The target, a DUF6922 domain-containing protein from Planctomycetota: MISDTVKDIISPCLWGAAVRLLDLEADKFLIIERLLEHGGDRQIEFVLSNYEYADIIRVVRESSYLSSKTVNYWCLFFNLKRENTRCFQKQYRHLSPPF

The starting design, an 81-residue minibinder: MRKLLNRIKWRLMRAVGGSPLPAIQALHQQLVAFFEAGGKDLEKFLEKAVADMRENGVSEETIQKLIQVTRETIEEDKKNQ

In silico complex, binder last:
Amino acid sequence: MISDTVKDIISPCLWGAAVRLLDLEADKFLIIERLLEHGGDRQIEFVLSNYEYADIIRVVRESSYLSSKTVNYWCLFFNLKRENTRCFQKQYRHLSPPF
Amino acid sequence: MRKLLNRIKWRLMRAVGGSPLPAIQALHQQLVAFFEAGGKDLEKFLEKAVADMRENGVSEETIQKLIQVTRETIEEDKKNQ
């Protein structure tokens, strides 16, 4: 059960009435990516305090939601190569036919 | 441990304007080694870190910010355990 304090930290970044239904472990990918993308200092401190490094860098590398600005920042923070992220890989794109 | 190290690094960057500085990267690496060795004698560690930063041309104002944030964050973490 997520505490009211945790709900207050998370909810501004999740847009949703579903915050009370979240599981901090099962939904960690969603929570991390939304707080890194939209969060301020409270949200970032929460992520860094409550999630393992490996889970955080997995989100930075694999998220299709994070903006290039956010990915670039966290790659600098964690000393990760931007070319190893989904955001910066050229072969990742969904092309609609021009037709 | 790694959560504490990441929180220290984040707060260091915020204290000096949010950009990763070489001094912050060096202090982070020294903190990793300090905790891996058992984390004993924090004040002795900080004295050595200050000396290293001074030798590398870091301003006294910046040194004091970085040391204060480091000390405060570690003490906060001990209080919450």

The site was mostly helical, with a hydrophobic patch (target Ile44, Leu48, Tyr73, Trp74, Leu76 and Phe77) alongside acidic Asp41, Glu45 and Glu52. The binder met it with its first helix. Every structure and outcome here was computed, and nothing was measured. Each round edited the best design so far, called the reference.

## Round 1: positions 6, 9 and 25

With N6R, K9S and Q25K, predicted binding was strongly disfavoured. In helix 1, binder Lys9 had lain against target Phe77 and hydrogen-bonded to its backbone, while binder Asn6 and helix 2's Gln25 only grazed the site. Serine may have been too short to replace the lysine, but the variant had no reliable pose to inspect.

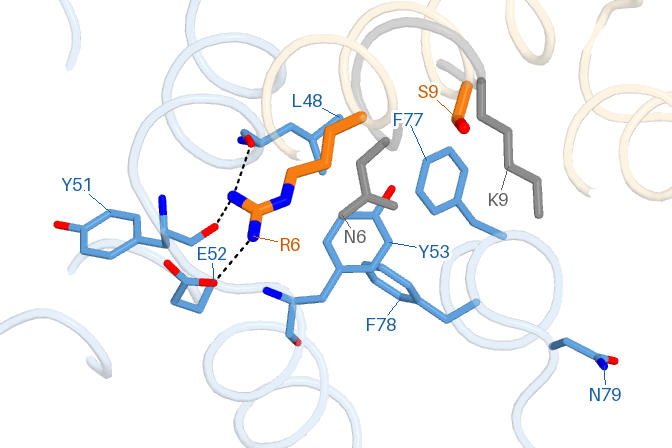
N6R and K9S near target Leu48, Tyr53 and Phe77, with old side chains gray, new ones orange and target residues blue. The close-ups each come from a single predicted structure, whose polar contacts are dashed; the text counts only contacts that most of the models share.

## Round 2: positions 6 and 10

The N6Q and W10R variant was predicted to bind far more weakly than the reference, and could not be placed with confidence. Binder Trp10 had occupied the middle of the site, touching target Ile44, Leu48, Trp74 and Phe77, among others. A charged arginine probably suited that greasy surface poorly, though N6Q may have contributed.

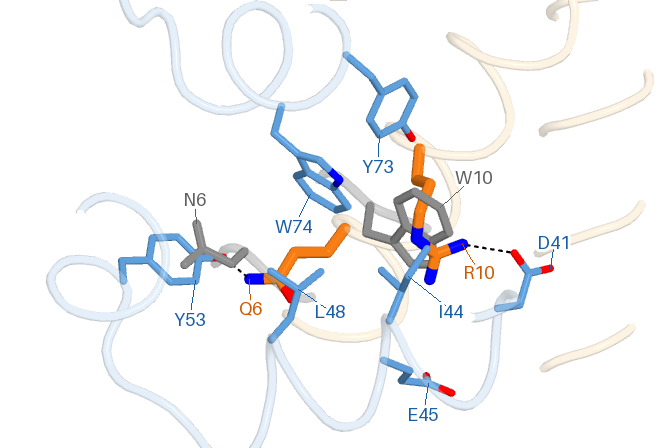
W10R and N6Q near target Ile44, Leu48, Tyr53 and Trp74.

## Round 3: positions 10, 12 and 55

Introducing W10F, L12M and E55K raised predicted binding, and this became the reference. Binder Phe10 kept all of tryptophan's partners except target Tyr73, while binder Met12 and helix 3's Lys55, like their predecessors, made no lasting contact. Binder Arg14 added packing against target Asp41, and binder Arg7 lost its hold on target Glu45 and Ser49. The smaller ring may have fitted better, but its effect was not isolated.

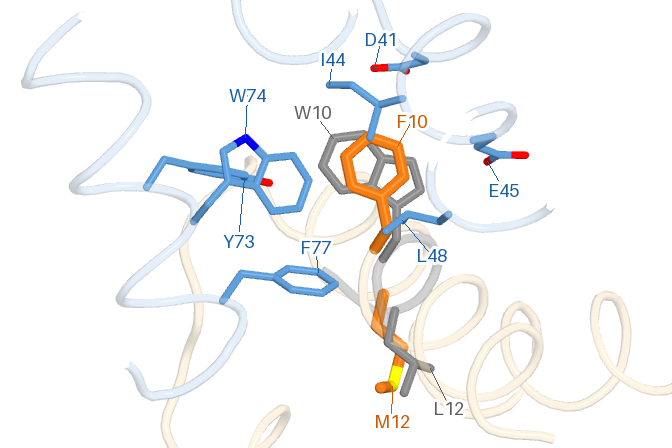
W10F and L12M, with target Ile44, Leu48, Trp74 and Phe77.

## Round 4: positions 7 and 9

The computed verdict on R7I and K9L was roughly unchanged binding, so neither was kept. Binder Ile7 rested against target Glu45 and Leu48, where arginine had only brushed target Ser49. Binder Leu9 still touched target Phe77 but lost the backbone hydrogen bond. A gain and a loss may have cancelled.

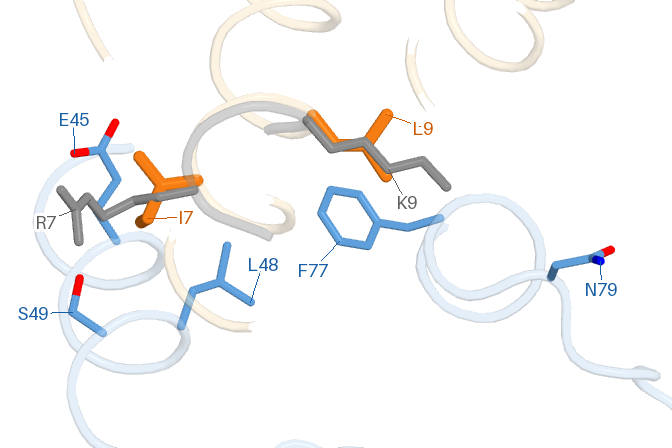
R7I and K9L near target Glu45, Leu48 and Phe77.

## Round 5: positions 21, 45, 50 and 62

Set against the reference, the L21F, F45M, V50A and T62V variant was a stronger predicted binder, and all four edits were kept. In helix 2, binder Phe21 reached target Leu76, where leucine had made no steady contact. That added hydrophobic contact is a plausible cause, although the other edits, away from the interface in helices 3 and 4, could have helped the fold.

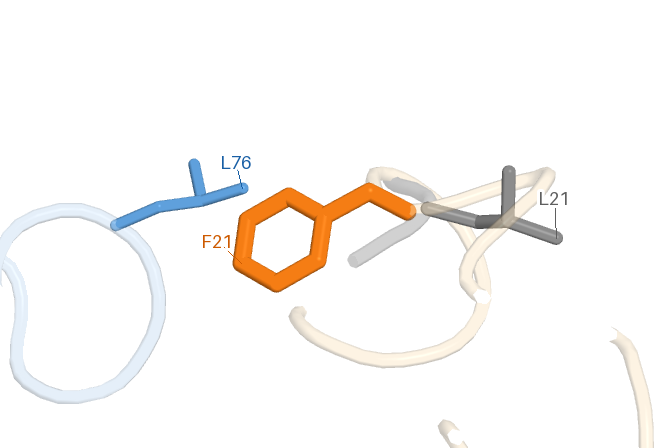
L21F beside target Leu76.

## Round 6: positions 9 and 12

Under K9Q and M12F, the modelled interaction was heavily disfavoured. Binder Gln9 preserved lysine's contacts with target Phe77, and position 12 stayed off the target, so local contacts did not explain the drop. Elsewhere, binder Arg7 gained a hydrogen bond to target Ser49 and binder Phe21 left target Leu76, perhaps reflecting a shift between helices.

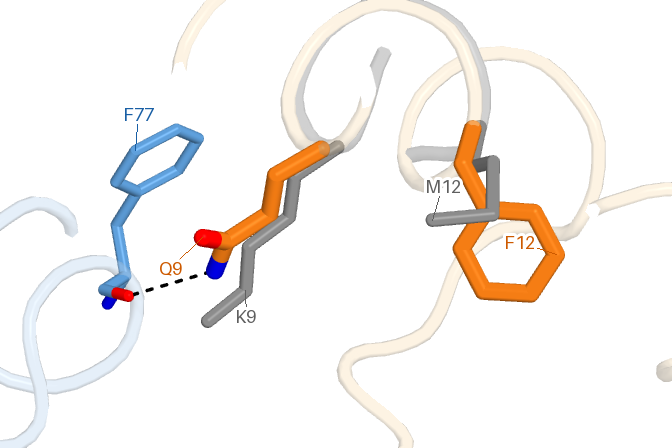
K9Q and M12F, with target Phe77.

## Round 7: positions 9, 13 and 14

The K9Y, M13F and R14P variant was modelled as a much weaker binder, with no dependable pose. Besides Lys9, it replaced binder Met13, which had nestled against target Tyr73 and Phe77, and binder Arg14, which had formed a salt bridge with target Asp41. Proline removed that charge and may also have distorted helix 1.

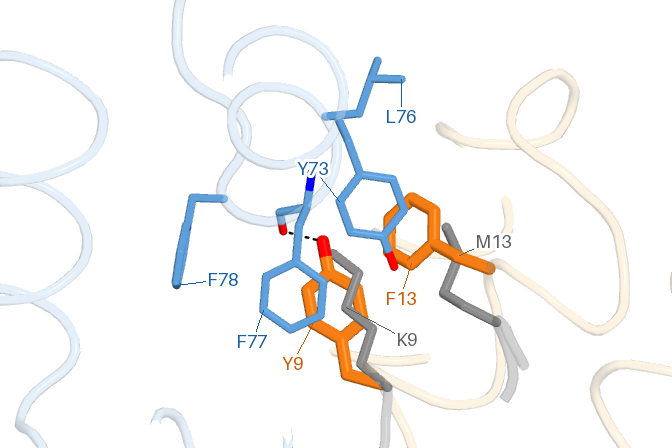
M13F and K9Y near target Tyr73, Leu76 and Phe77.

## Round 8: positions 7, 9 and 21

Introducing R7N, K9R and F21I sharply lowered predicted binding and left the pose uncertain. Binder Arg7 had only skimmed the site, so disturbing binder Lys9 at target Phe77 or binder Phe21 at target Leu76 seemed the likelier cause.

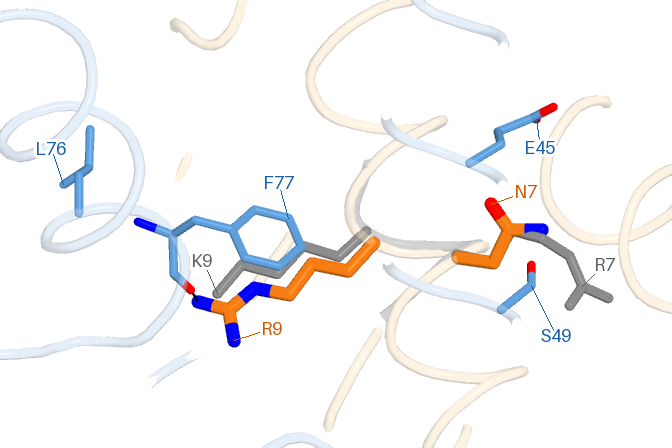
K9R and R7N near target Glu45, Ser49 and Phe77.

## Round 9: positions 3, 9 and 19

The verdict on K3E, K9Q and S19E was greatly reduced predicted binding, without a trustworthy pose. Binder Lys3 had formed a salt bridge with target Glu52, so glutamate there may have turned attraction into repulsion. The binder's loop residue Ser19 had no stable contact to lose.

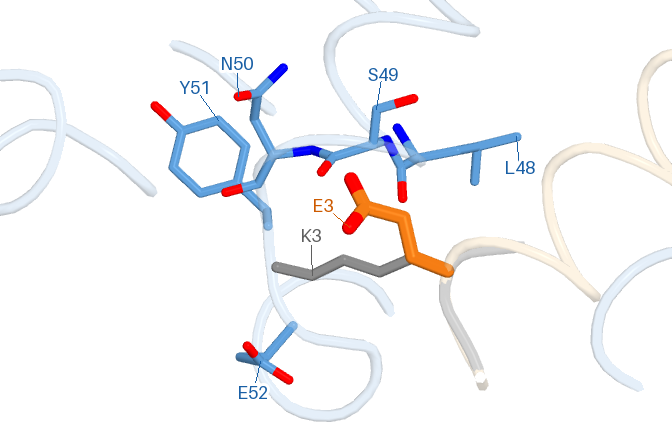
K3E near target Ser49 and Glu52, with the variant laid onto the reference pose.

## Round 10: positions 18 and 20

Compared with the reference, the G18I and P20K variant was a stronger predicted binder, and both loop edits were carried forward. Where glycine had offered no side chain, binder Ile18 reached target Tyr73 and Leu76. Position 20 remained off the target, and binder Asn6 settled against target Phe77. Covering more of the hydrophobic patch probably helped, though the edits were not tested apart.

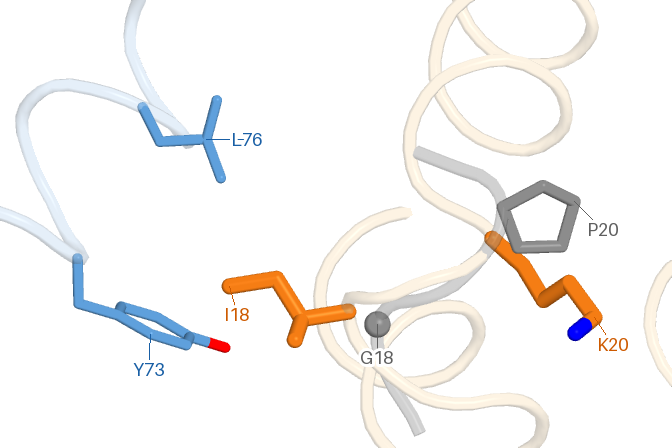
G18I and P20K, with target Tyr73 and Leu76.

## Round 11: positions 2 and 9

With R2K and K9L, predicted binding was strongly disfavoured, and no clear pose emerged. Binder Arg2 had leaned on target Tyr53, and lysine lacks its flat guanidinium group. K9L had been tolerated in round 4, so either R2K was costly or losing the hydrogen bond to target Phe77 mattered more in this setting.

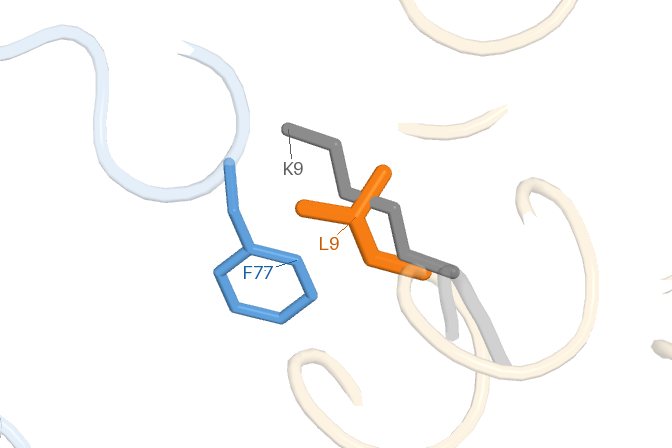
K9L beside target Phe77.

## Round 12: positions 9 and 18

The K9R and I18S variant was expected to bind far more weakly than the reference. Binder Arg9 kept lysine's contacts, but binder Ser18 lost target Tyr73 and scarcely reached Leu76, while binder Met13 came off target Phe77. The small, polar serine probably left hydrophobic surface uncovered.

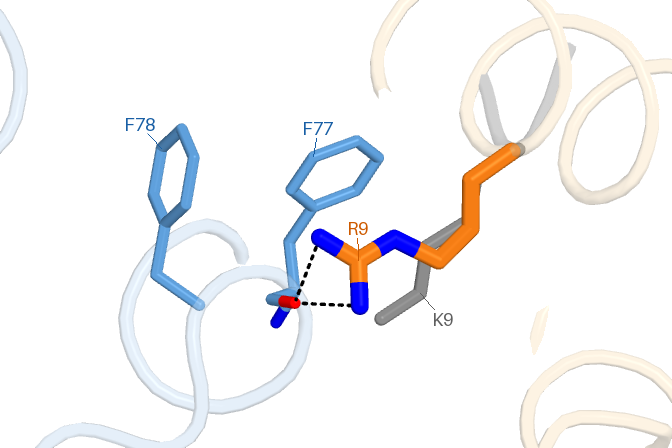
K9R near target Phe77 and Phe78.

## Round 13: positions 3, 9, 18 and 21

Introducing K3F, K9Q, I18G and F21L lowered computed binding steeply. Binder Phe3 touched target Ser49 and Tyr51 but gave up the Glu52 salt bridge, and binder Gly18 lost isoleucine's contacts. Binder Gln9 and Leu21 kept their partners, while Asn6 and Met13 slipped off target Phe77. Several losses may have added up.

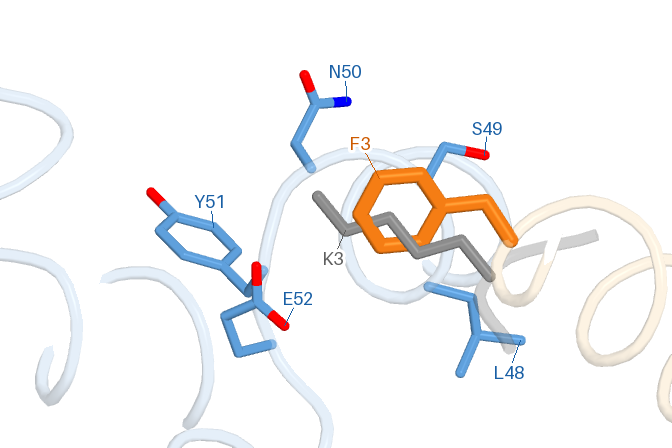
K3F near target Ser49, Tyr51 and Glu52.

## Round 14: positions 2, 7, 9 and 18

The modelled verdict on R2E, R7E, K9R and I18L was much reduced binding, with no credible pose. Binder Arg2 had touched target Tyr53, and binder Arg7 had sat near target Glu45. Glutamates facing this acidic site were plausibly repelled, though the two milder edits could also have contributed.

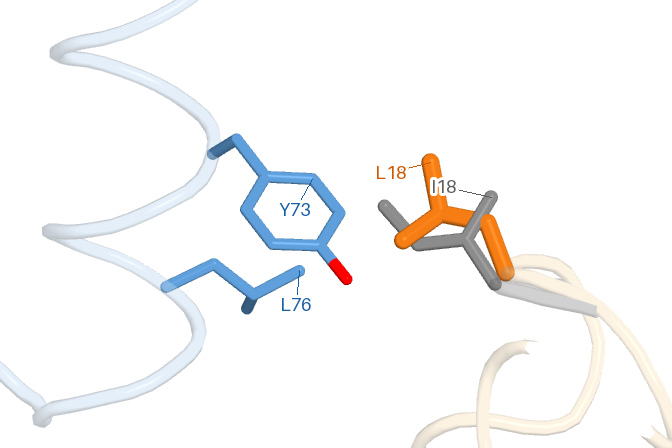
I18L near target Tyr73 and Leu76, with the variant overlaid on the reference pose.

## Round 15: positions 2, 3 and 21

Set against the reference, the R2W, K3F and F21Y variant was a far weaker predicted binder. Binder Trp2 lost target Tyr53, and binder Phe3 kept target Ser49 but not the Glu52 salt bridge. Binder Tyr21 added a hydrogen bond to the backbone of target Leu76, which apparently could not compensate.

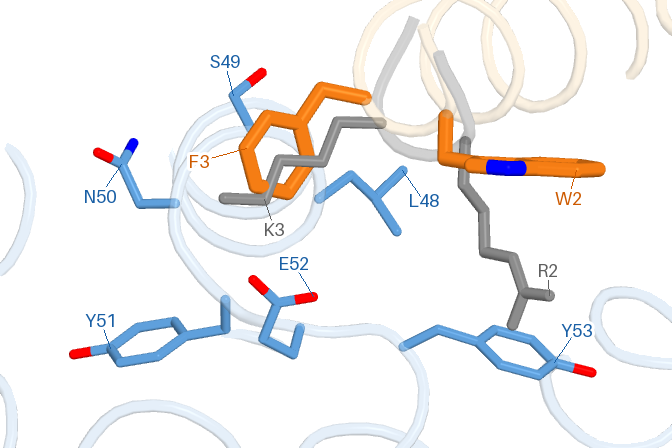
K3F and R2W near target Ser49, Glu52 and Tyr53.

## Round 16: positions 2, 3, 9 and 10

Under R2E, K3E, K9N and F10L, the computed interaction was heavily disfavoured and the pose unresolved. The edits put negative charge near target Glu52, shortened the side chain that had bonded to target Phe77 and removed the binder's central ring. Any of these could have hurt.

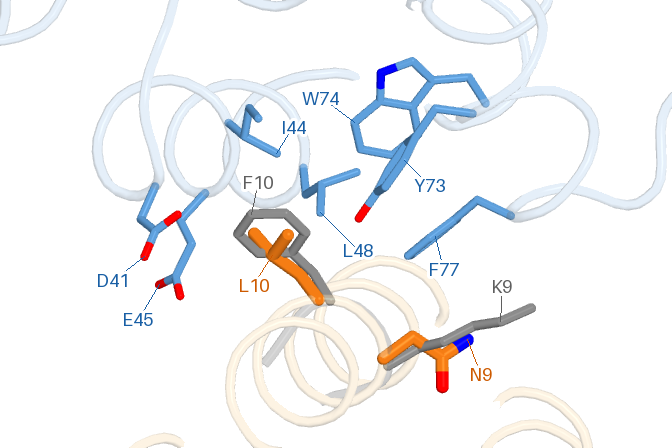
F10L and K9N near target Leu48, Trp74 and Phe77, with the variant laid onto the reference pose.

## Round 17: positions 3, 10, 13 and 21

The K3N, F10K, M13I and F21Y variant was predicted to be a much weaker binder and had no convincing placement. All four binder positions had touched the target. As in round 2, a charge at position 10, facing target Ile44, Leu48 and Trp74, was a likely problem.

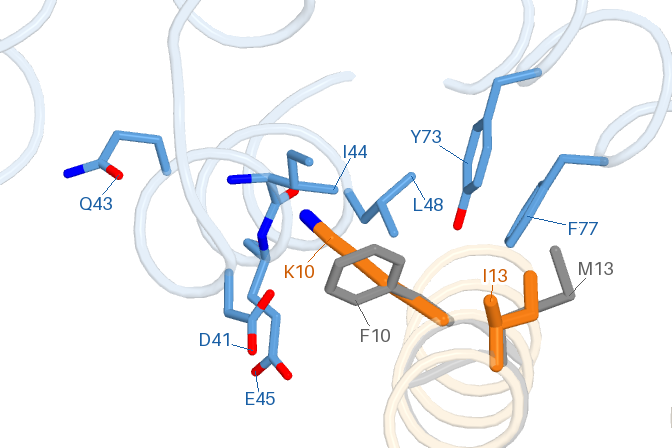
F10K and M13I near target Ile44, Tyr73 and Phe77, with the variant overlaid on the reference pose.

## Round 18: positions 2, 10 and 14

Introducing R2I, F10V and R14N greatly lowered predicted binding. Binder Val10 kept target Ile44, Trp74 and Phe77 but lost Asp41, Glu45 and Leu48, suggesting it was too small. Binder Asn14 traded the salt bridge with target Asp41 for a hydrogen bond to target Tyr73. Binder Ile2 hardly reached target Tyr53, and binder Lys3 lost its salt bridge too.

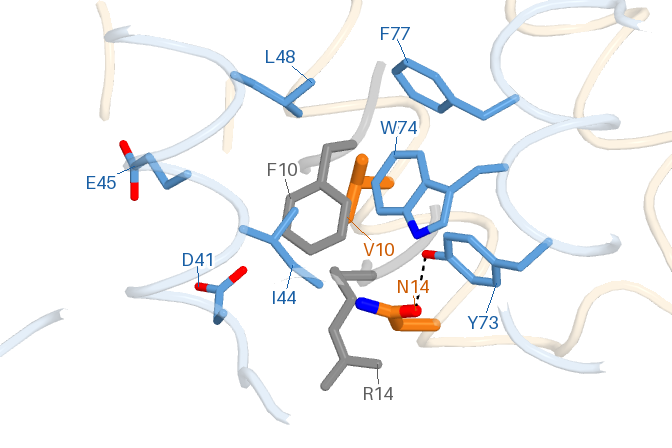
F10V and R14N near target Asp41, Ile44, Tyr73 and Trp74.

## The best design

The round 10 design was the best overall, with far better predicted binding than the start. It carried W10F, L12M, G18I, P20K, L21F, F45M, V50A, E55K and T62V.

Its sequence: MRKLLNRIKFRMMRAVGISKFPAIQALHQQLVAFFEAGGKDLEKMLEKAAADMRKNGVSEEVIQKLIQVTRETIEEDKKNQ

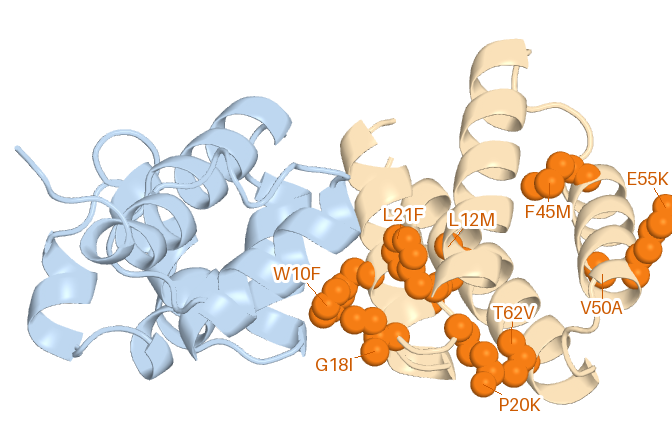
The final complex, with the target pale blue, the binder pale orange and side chains that differ from the start as orange spheres.

## What this target wants

The predictions favoured a hydrophobic centre flanked by positive charge. Binder Phe10 covered the middle of the patch, with Met13 beside it, and bulky, nonpolar Ile18 and Phe21 extended the interface to target Leu76. Binder Lys3, Arg11 and Arg14 paired with target Glu52, Glu45 and Asp41, respectively. Binder Arg2 lay against target Tyr53, and binder Asn6 and Lys9 against target Phe77. No variant replacing Lys9 came out ahead, though leucine was tolerated once.

Edits always came in groups, so the case for any single residue is an inference. With that caution, the predictions argued against a charged or smaller aliphatic side chain at binder position 10, a tiny one at 18, acidic residues along the binding face of helix 1, and giving up the basic side chains at 2, 3 and 14.